# Minibinder substitutions against peptide deformylase

The target is peptide deformylase from unclassified Elusimicrobiota.

Target sequence: MALIKILKYPDKVLKTPAERIKNINEDLIKLSKDMIETMYFFNGIGLAANQVGILKKMLVMDVKPDGKKSPVVIFNPEIIGFHGAEMFEEGCLSLPGISARVKRPDKVSISGLSPAGKAIEWEFEGMLARVVQHEIDHLNGVVFIDRVNPISKWKLKKEYSKKNNIVL

Starting binder: MLEEFKKLLILNEEDKEFFKKEPDKFINNYLLPELREFEKENGIKFKDEEHMKKALREMVEEQLAQ

This is the structural model for those sequences.
């Protein structure tokens, strides 16, 4: 059990696309478990490897649909279909202190690999659809403020800079 | 690379209304800084700022026409 440091915007790694995983190995399985523990410790519902400094296309998430831990791990996730639209308030462990309403499809179809190395094609809706899209964005070097309009993004960057005492 | 930036541009009604009233201010305050960040992230540097401002204005005008 190990907690991993979560990188904070504007760290360059957060804006760097991750690489596809060619072989799932013992180290990546351990990483997924450590990412899940890190996600839970910080009360997050999703975490992408970019956020912990590892440029591999993998994500973890858990929205606790029945109030119990139910973590999901996906390697090489890709959006292969989407439907609908919904505005929802998003925050991010890598951008502490700010949140914004982001418009995203409310249903998505995802392809990828399970931890066992099996090809998966899953359909997500509701909070899981929201979270998986947020985490796939991270894997592509996209943070949630990149999904808002220019004026709102400008305001969010000012707020973030002030709250975290940094210069952007 | 301008086409890639254009694909990422999401305008809402507040942006569109601001642009209609003060187009140069909108470009200079809200879009040009994002293009400069895009340059830095992709290791590129556009040579002609006035050309870039004109291209940004055209991008917004294109969305308004839709």
């Amino acid at each position: 059990m190990a907690l991993i440091k979560i990188l904070k915007y504007p760290d360059k790694v957060l804006k760097t696309p991750a690489e596809r995983i060619k072989n799932i190995n013992e180290d990546l399985i351990k990483l997924s478990k450590d990412m899940i523990e890190t996600m839970y410790f910080f009360n997050g519902i999703g975490l992408a490897a970019n956020q912990v400094g590892i440029l591999k296309k993998m994500l973890v998430m858990d929205v606790k649909p029945d109030g119990k831990k139910s973590p999901v791990v996906i390697f090489n996730p890709e959006i292969i279909g989407f439907h609908g639209a919904e505005m929802f308030e998003e925050g991010c462990l890598s951008l502490p202190g700010i949140s914004a309403r982001v418009k995203r499809p409310d249903k998505v179809s995802i392809s990828g690999l399970s931890p066992a190395g099996k090809a998966i094609e899953w359909e997500f809706e509701g909070m899981l659809a929201r979270v998986v899209q947020h985490e796939i964005d991270h894997l592509n070097g996209v943070v949630f403020i990149d999904r808002v309009n220019p004026i709102s993004k400008w305001k969010l960057k000012k707020e973030y800079s002030k709250k975290n005492n940094i210069v952007l | 690379m301008l086409e890639e930036f254009k694909k990422l541009l999401i305008l809402n009604e507040e942006d569109k209304e601001f642009f209609k009233k003060e187009p140069d201010k909108f470009i200079n305050n809200y879009l040009l800084p994002e293009l400069r960040e895009f340059e830095k992230e992709n290791g590129i540097k556009f040579k002609d700022e006035e050309h870039m401002k004109k291209a940004l204005r055209e991008m917004v005008e294109e969305q308004l026409a839709q």

Every structure and binding outcome here is a computed prediction, with no measurement behind it.

## Asn12Arg and Glu34Ser

With arginine in place of Asn12 and serine in place of Glu34, how does the binder compare with the start, our working design? Predicted binding is far worse, and no reliable pose emerges. Asn12 hydrogen-bonds to target Asn149, while Glu34 forms salt bridges with target Lys153 and Lys157. Serine cannot supply that charge, though either substitution could be responsible.

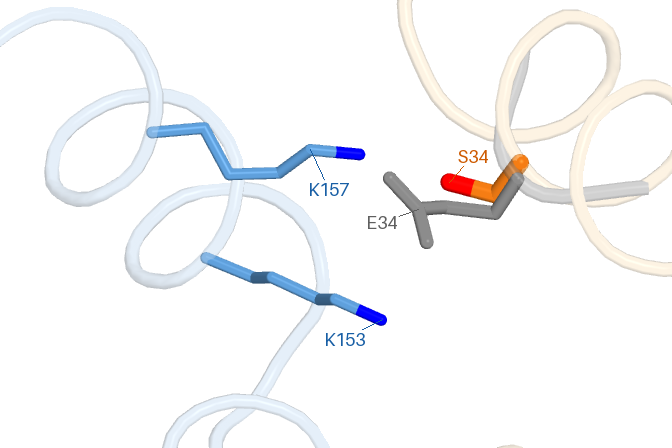
Glu34Ser overlaid on the earlier pose, with the old side chain gray, the new one orange, and target Lys153 and Lys157 blue. Each close-up shows one of several predicted models, with close polar atoms joined by dashes; the text goes by what most predictions agree on, which may be fewer bonds.

## Asp15Glu and Glu34Thr

What is the predicted effect of glutamate in place of Asp15 and threonine in place of Glu34? Strongly negative, with placement uncertain. Asp15, in the binder's second helix, hydrogen-bonds to target Asn149 and the backbone of target Ile151. The pair lengthens that side chain and removes the charge at 34.

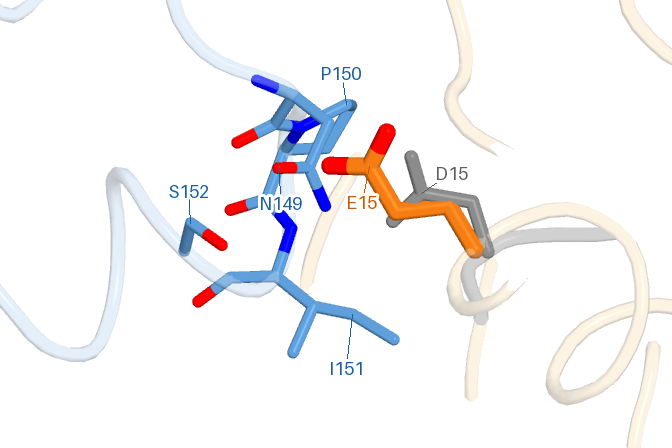
Asp15Glu overlaid on the earlier pose near target Asn149 and Ile151.

## Asp15Glu

Is glutamate in place of Asp15 worth keeping alone? No, predicted binding falls steeply, without a dependable pose. The charge is unchanged, so the extra methylene probably pushes the carboxylate out of position for aspartate's hydrogen bonds.

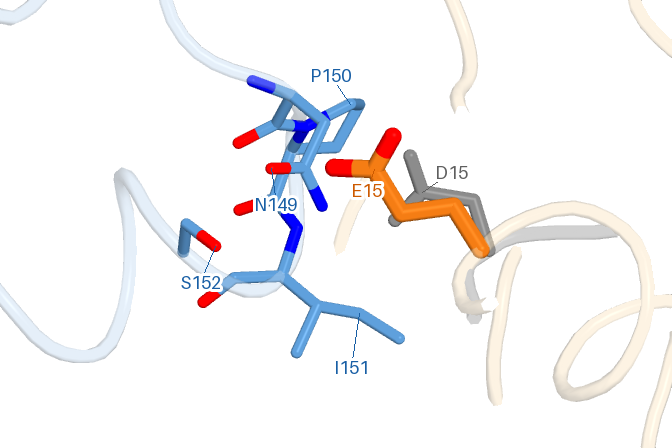
Asp15Glu alone, overlaid on the earlier pose near target Asn149 and Ile151.

## Tyr30Phe

Does phenylalanine in place of Tyr30 do anything to binding? Not really; the prediction is about level, and tyrosine stays. From the binder's third helix, tyrosine rests against target Pro150, Ile151 and Trp154. Phenylalanine keeps the latter two contacts, suggesting the hydroxyl is dispensable.

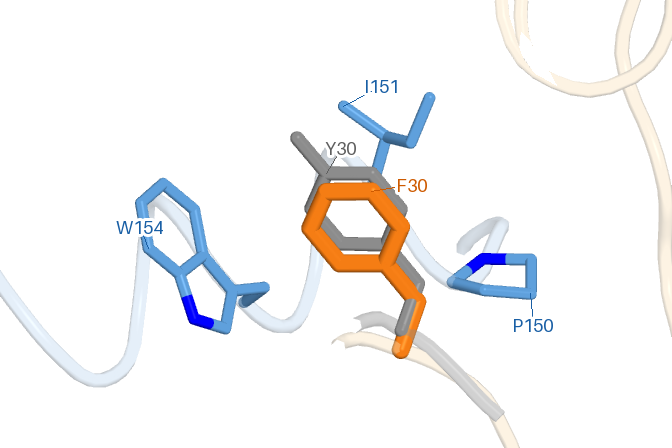
Tyr30Phe beside target Pro150, Ile151 and Trp154.

## Tyr30Asp and Glu37Gln

Do aspartate in place of Tyr30 and glutamine in place of Glu37 weaken the interaction? Yes, severely in the prediction, which finds no convincing arrangement. Aspartate would bring a charge to a hydrophobic patch, and glutamine cannot reproduce Glu37's salt bridge with target Lys157. Either could matter.

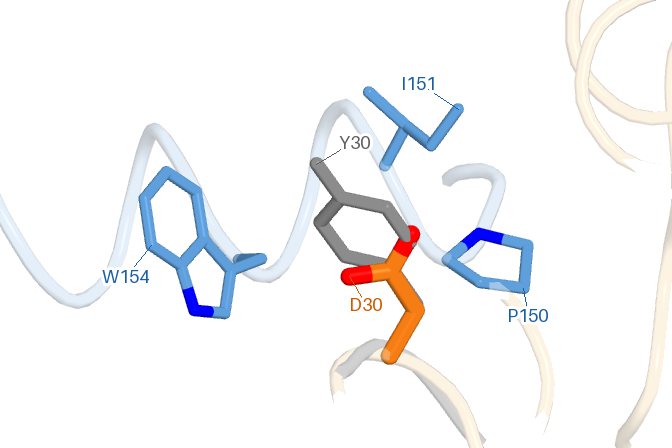
Tyr30Asp overlaid on the earlier pose near target Pro150, Ile151 and Trp154.

## Asp15Glu and Tyr30Phe

How does a design with glutamate in place of Asp15 and phenylalanine in place of Tyr30 compare? Its predicted binding is far worse, its position unresolved. The single substitutions point to Glu15 as the cause, with phenylalanine unable to compensate.

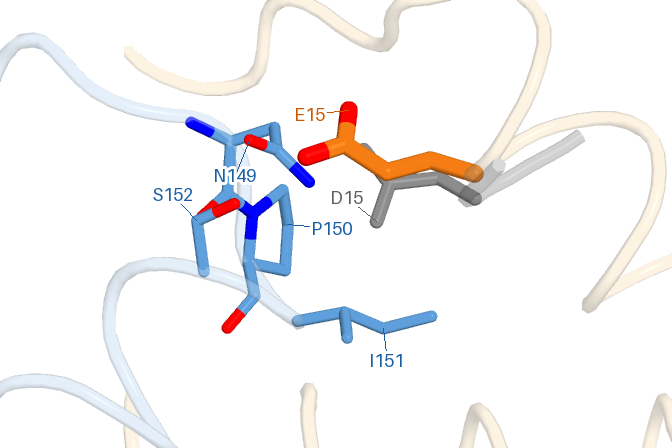
Asp15Glu overlaid on the earlier pose beside target Asn149, Pro150 and Ile151.

## Glu14Ser and Asp15Tyr

What is the effect of serine in place of Glu14 and tyrosine in place of Asp15? Sharply negative in the model, with no trustworthy pose. Glu14 lies against target Ile151 and pairs with target Lys155. Both acids disappear together, and a bulky ring seems ill suited to aspartate's short hydrogen-bonding role.

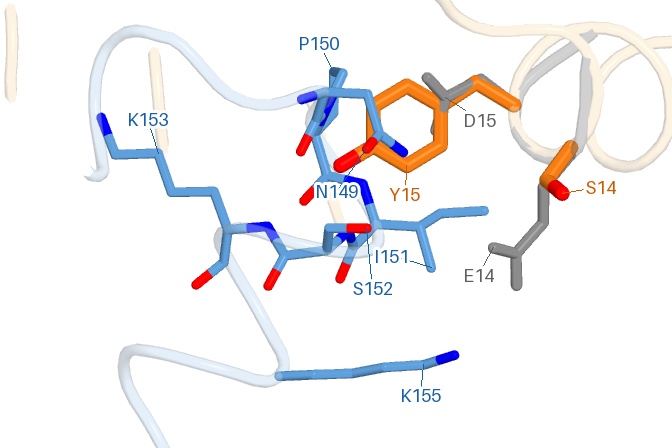
Glu14Ser and Asp15Tyr overlaid on the earlier pose near target Asn149, Ile151 and Lys155.

## Asn12Ser and Glu41Pro

Are serine in place of Asn12 and proline in place of Glu41 worth adopting? No, predicted binding drops heavily and docking is uncertain. Serine may be too short to reach target Asn149 from the binder's loop. Proline may distort the third helix, where Glu41 meets target Lys15.

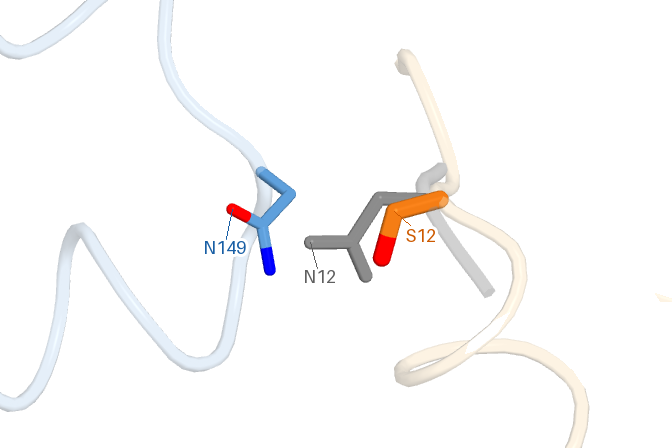
Asn12Ser overlaid on the earlier pose near target Asn149.

## His51Glu

Does glutamate in place of His51 change binding at all? Yes, it strengthens predicted binding, and this becomes the working design. Neither side chain, in the binder's fourth helix, touches the target consistently, so contacts do not explain the gain. Added negative charge might suit this lysine-rich surface from a distance.

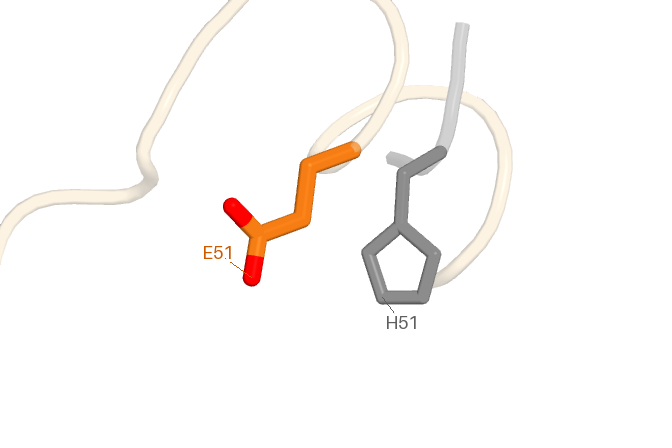
His51Glu, with no target residue close enough to draw.

## Met59Ile

Does isoleucine in place of Met59 weaken the interaction? Yes, predicted binding declines, so methionine stays. Neither makes lasting contact with the target. The cause may be internal, since branched isoleucine could fit the fourth helix less comfortably.

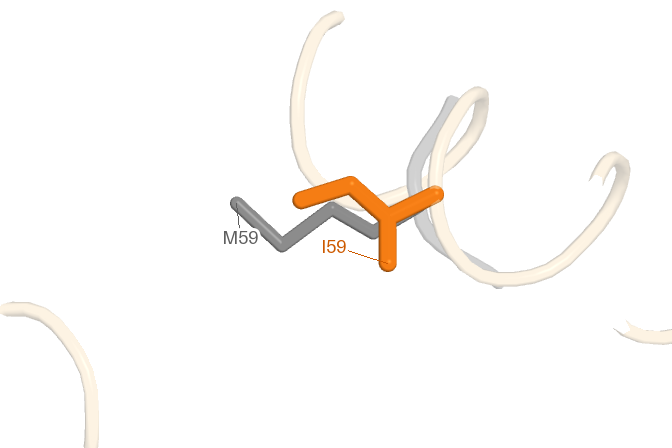
Met59Ile, with no target residue within drawing range.

## Glu14Met and Tyr30Met

How does the binder fare with methionine in place of both Glu14 and Tyr30? Far worse than the working design in the prediction, with no settled pose. Methionine is hydrophobic enough for target Ile151, but offers neither Glu14's charge for target Lys155 nor Tyr30's flat ring. The two losses cannot be separated.

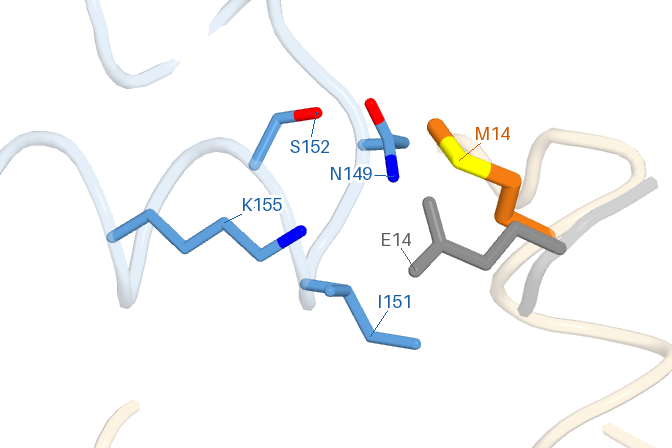
Glu14Met overlaid on the earlier pose near target Ile151 and Lys155.

## Met1Arg and Tyr30Phe

What is the predicted effect of arginine in place of Met1 and phenylalanine in place of Tyr30? Positive, and both join Glu51 in the working design. Position 1 has no persistent target contact either way, and Phe30 here meets target Pro150, Ile151 and Trp154, just as tyrosine does. Phenylalanine alone was neutral before Glu51 arrived, which hints at a role for arginine, but the contacts offer no explanation.

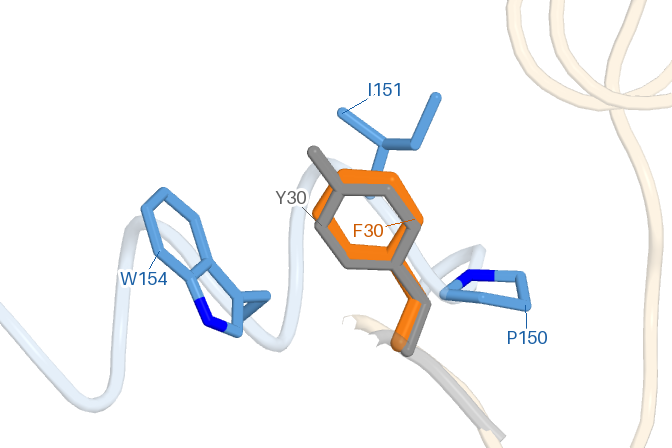
Tyr30Phe against target Pro150, Ile151 and Trp154.

## Glu41Arg

Is arginine in place of Glu41 worth keeping? No, predicted binding is much poorer. Glutamate lies against target Lys15, whereas arginine loses that contact and merely grazes target Asp146. Repulsion from the lysine is a plausible reason.

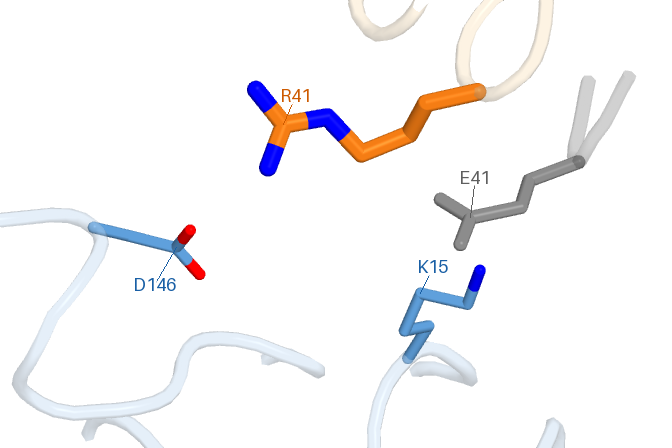
Glu41Arg with target Lys15 and Asp146.

## Leu11Ile and Phe18Leu

Do isoleucine in place of Leu11 and leucine in place of Phe18 affect binding? Yes, they greatly weaken it in the model, leaving the pose doubtful. Leu11 sits against target Pro150, and Phe18 against target Ile151. Both replacements remain hydrophobic, so shape probably matters at one position or both.

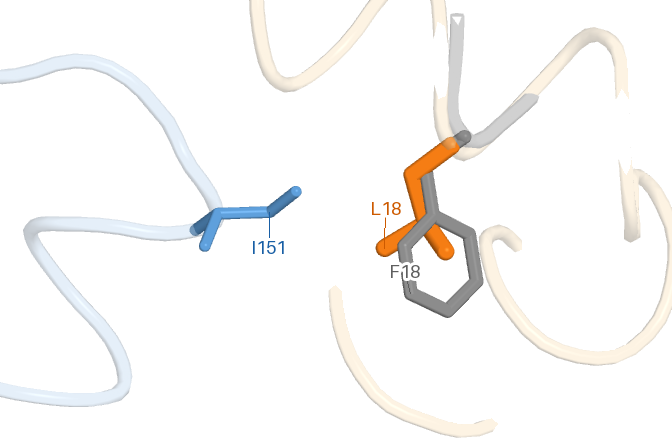
Phe18Leu overlaid on the earlier pose near target Ile151.

## Ile10Glu and Asn29Thr

Do glutamate in place of Ile10 and threonine in place of Asn29 weaken the interaction? No, it is predicted to tighten, and both enter the working design. Ile10 only brushes target Arg147, Asn149 and Pro150; glutamate is similarly peripheral, with target Lys103 replacing Arg147 as a neighbor. Asn29 skims target Trp154, while threonine packs against it. Threonine's methyl group and glutamate's charge could each help, but neither is tested alone.

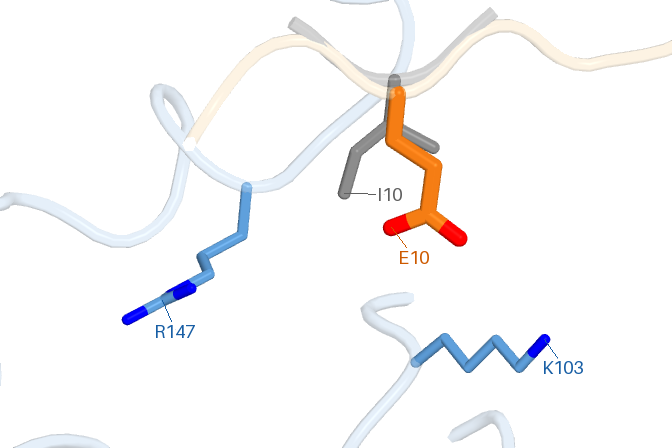
Ile10Glu with target Lys103 and Arg147.

## Asp15Trp and Glu34Asp

How does a design with tryptophan in place of Asp15 and aspartate in place of Glu34 compare? Predicted binding is far worse, and placement is unreliable. Tryptophan cannot mimic a small carboxylate beside the backbone of target Ile151, and Asp34 may fall short of target Lys153 and Lys157.

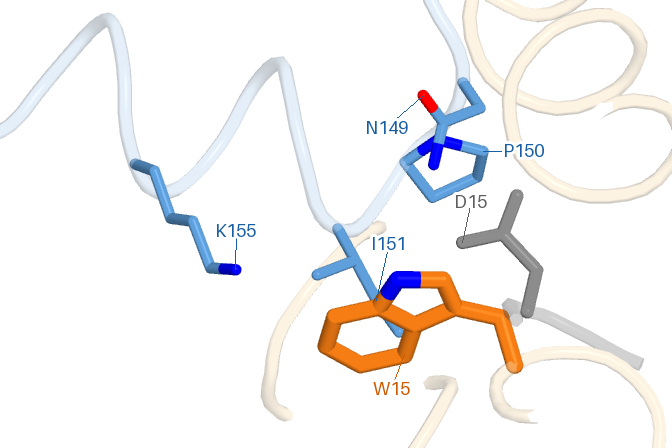
Asp15Trp overlaid on the earlier pose near target Asn149, Pro150 and Ile151.

## Leu9Phe and Leu31Phe

What is the effect of phenylalanine in place of both Leu9 and Leu31? Strongly negative in the prediction, with no credible pose. Both leucines nestle against target Pro150, so larger rings may crowd the proline or the binder's own core.

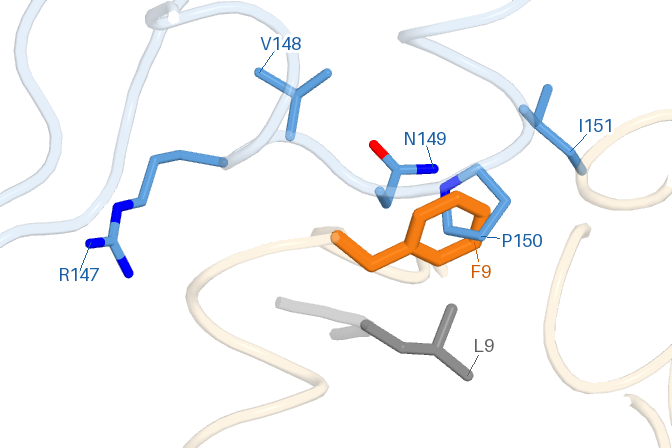
Leu9Phe overlaid on the earlier pose near target Arg147 and Pro150.

## Leu8Gln and Asp15Trp

Are glutamine in place of Leu8 and tryptophan in place of Asp15 worth adopting? No, predicted binding falls a long way, and the pose is indeterminate. Leu8, in the first helix, leans on target Val142 and Arg147. Polar glutamine may suit that spot less well, but losing Asp15 could account for the result by itself.

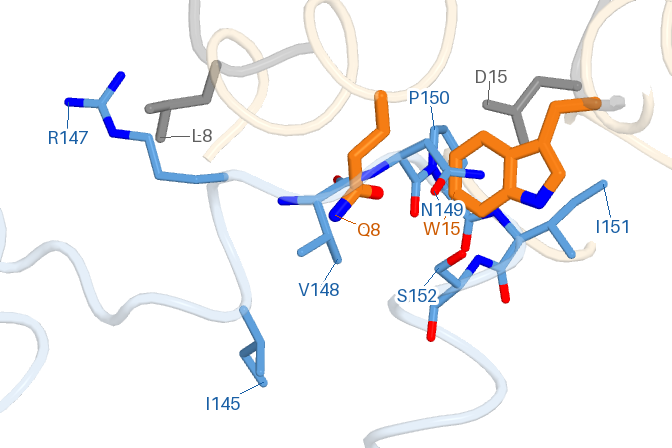
Leu8Gln and Asp15Trp overlaid on the earlier pose near target Arg147, Asn149 and Ile151.

## Asn12Leu and Glu41Lys

Do leucine in place of Asn12 and lysine in place of Glu41 do anything to binding? Yes, they weaken predicted binding greatly, with no clear docking position. Leucine's side chain cannot hydrogen-bond to target Asn149, and lysine, like arginine earlier, would bring positive charge toward target Lys15.

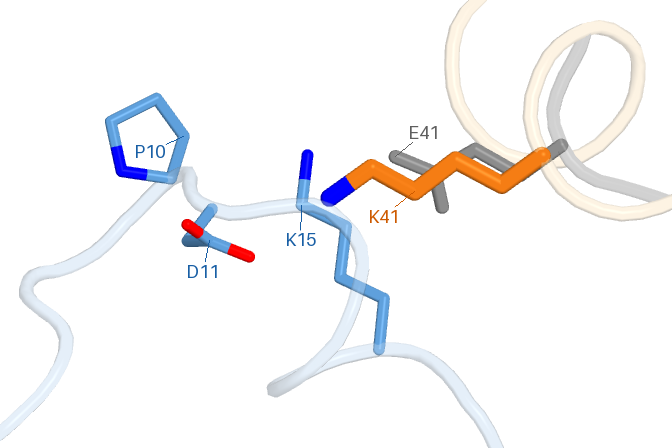
Glu41Lys overlaid on the earlier pose near target Pro10, Asp11 and Lys15.

## The overall best design

The best design carries Met1Arg, Ile10Glu, Asn29Thr, Tyr30Phe and His51Glu. Its predicted binding is far better than the start's, and its interface is modelled with confidence.

Final binder: RLEEFKKLLELNEEDKEFFKKEPDKFINTFLLPELREFEKENGIKFKDEEEMKKALREMVEEQLAQ

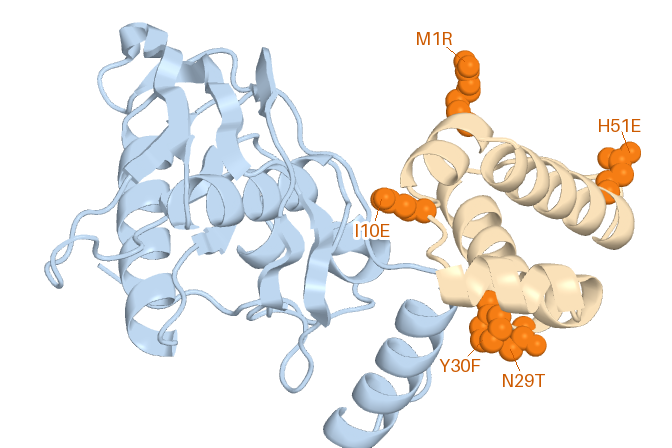
The final complex, with the target pale blue, the binder pale orange, and side chains that differ from the start as orange spheres.

## What this target wants from a binder

The predictions favor a fitted hydrophobic surface around target Pro150, Ile151 and Trp154, supplied by binder Leu9, Leu11, Phe18, Phe26, Leu31 and an aromatic ring at 30. Binder Thr29 adds contact with Trp154, and Leu8 covers target Val142 and Arg147.

They also favor short hydrogen-bonding side chains near target Asn149: binder Asn12 and especially Asp15, where even glutamate is costly. Binder glutamates at 14, 34, 37 and 41 complement target Lys155, Lys153, Lys157 and Lys15.

The changes to avoid, by these predictions, are a longer side chain at 15, positive charge at 41, and isoleucine at 59. Removing interface acids or reshaping the hydrophobic contacts also looks risky, though that evidence comes from paired substitutions. The predicted gains come from designs that preserve the central contacts and alter the edges or positions away from the target.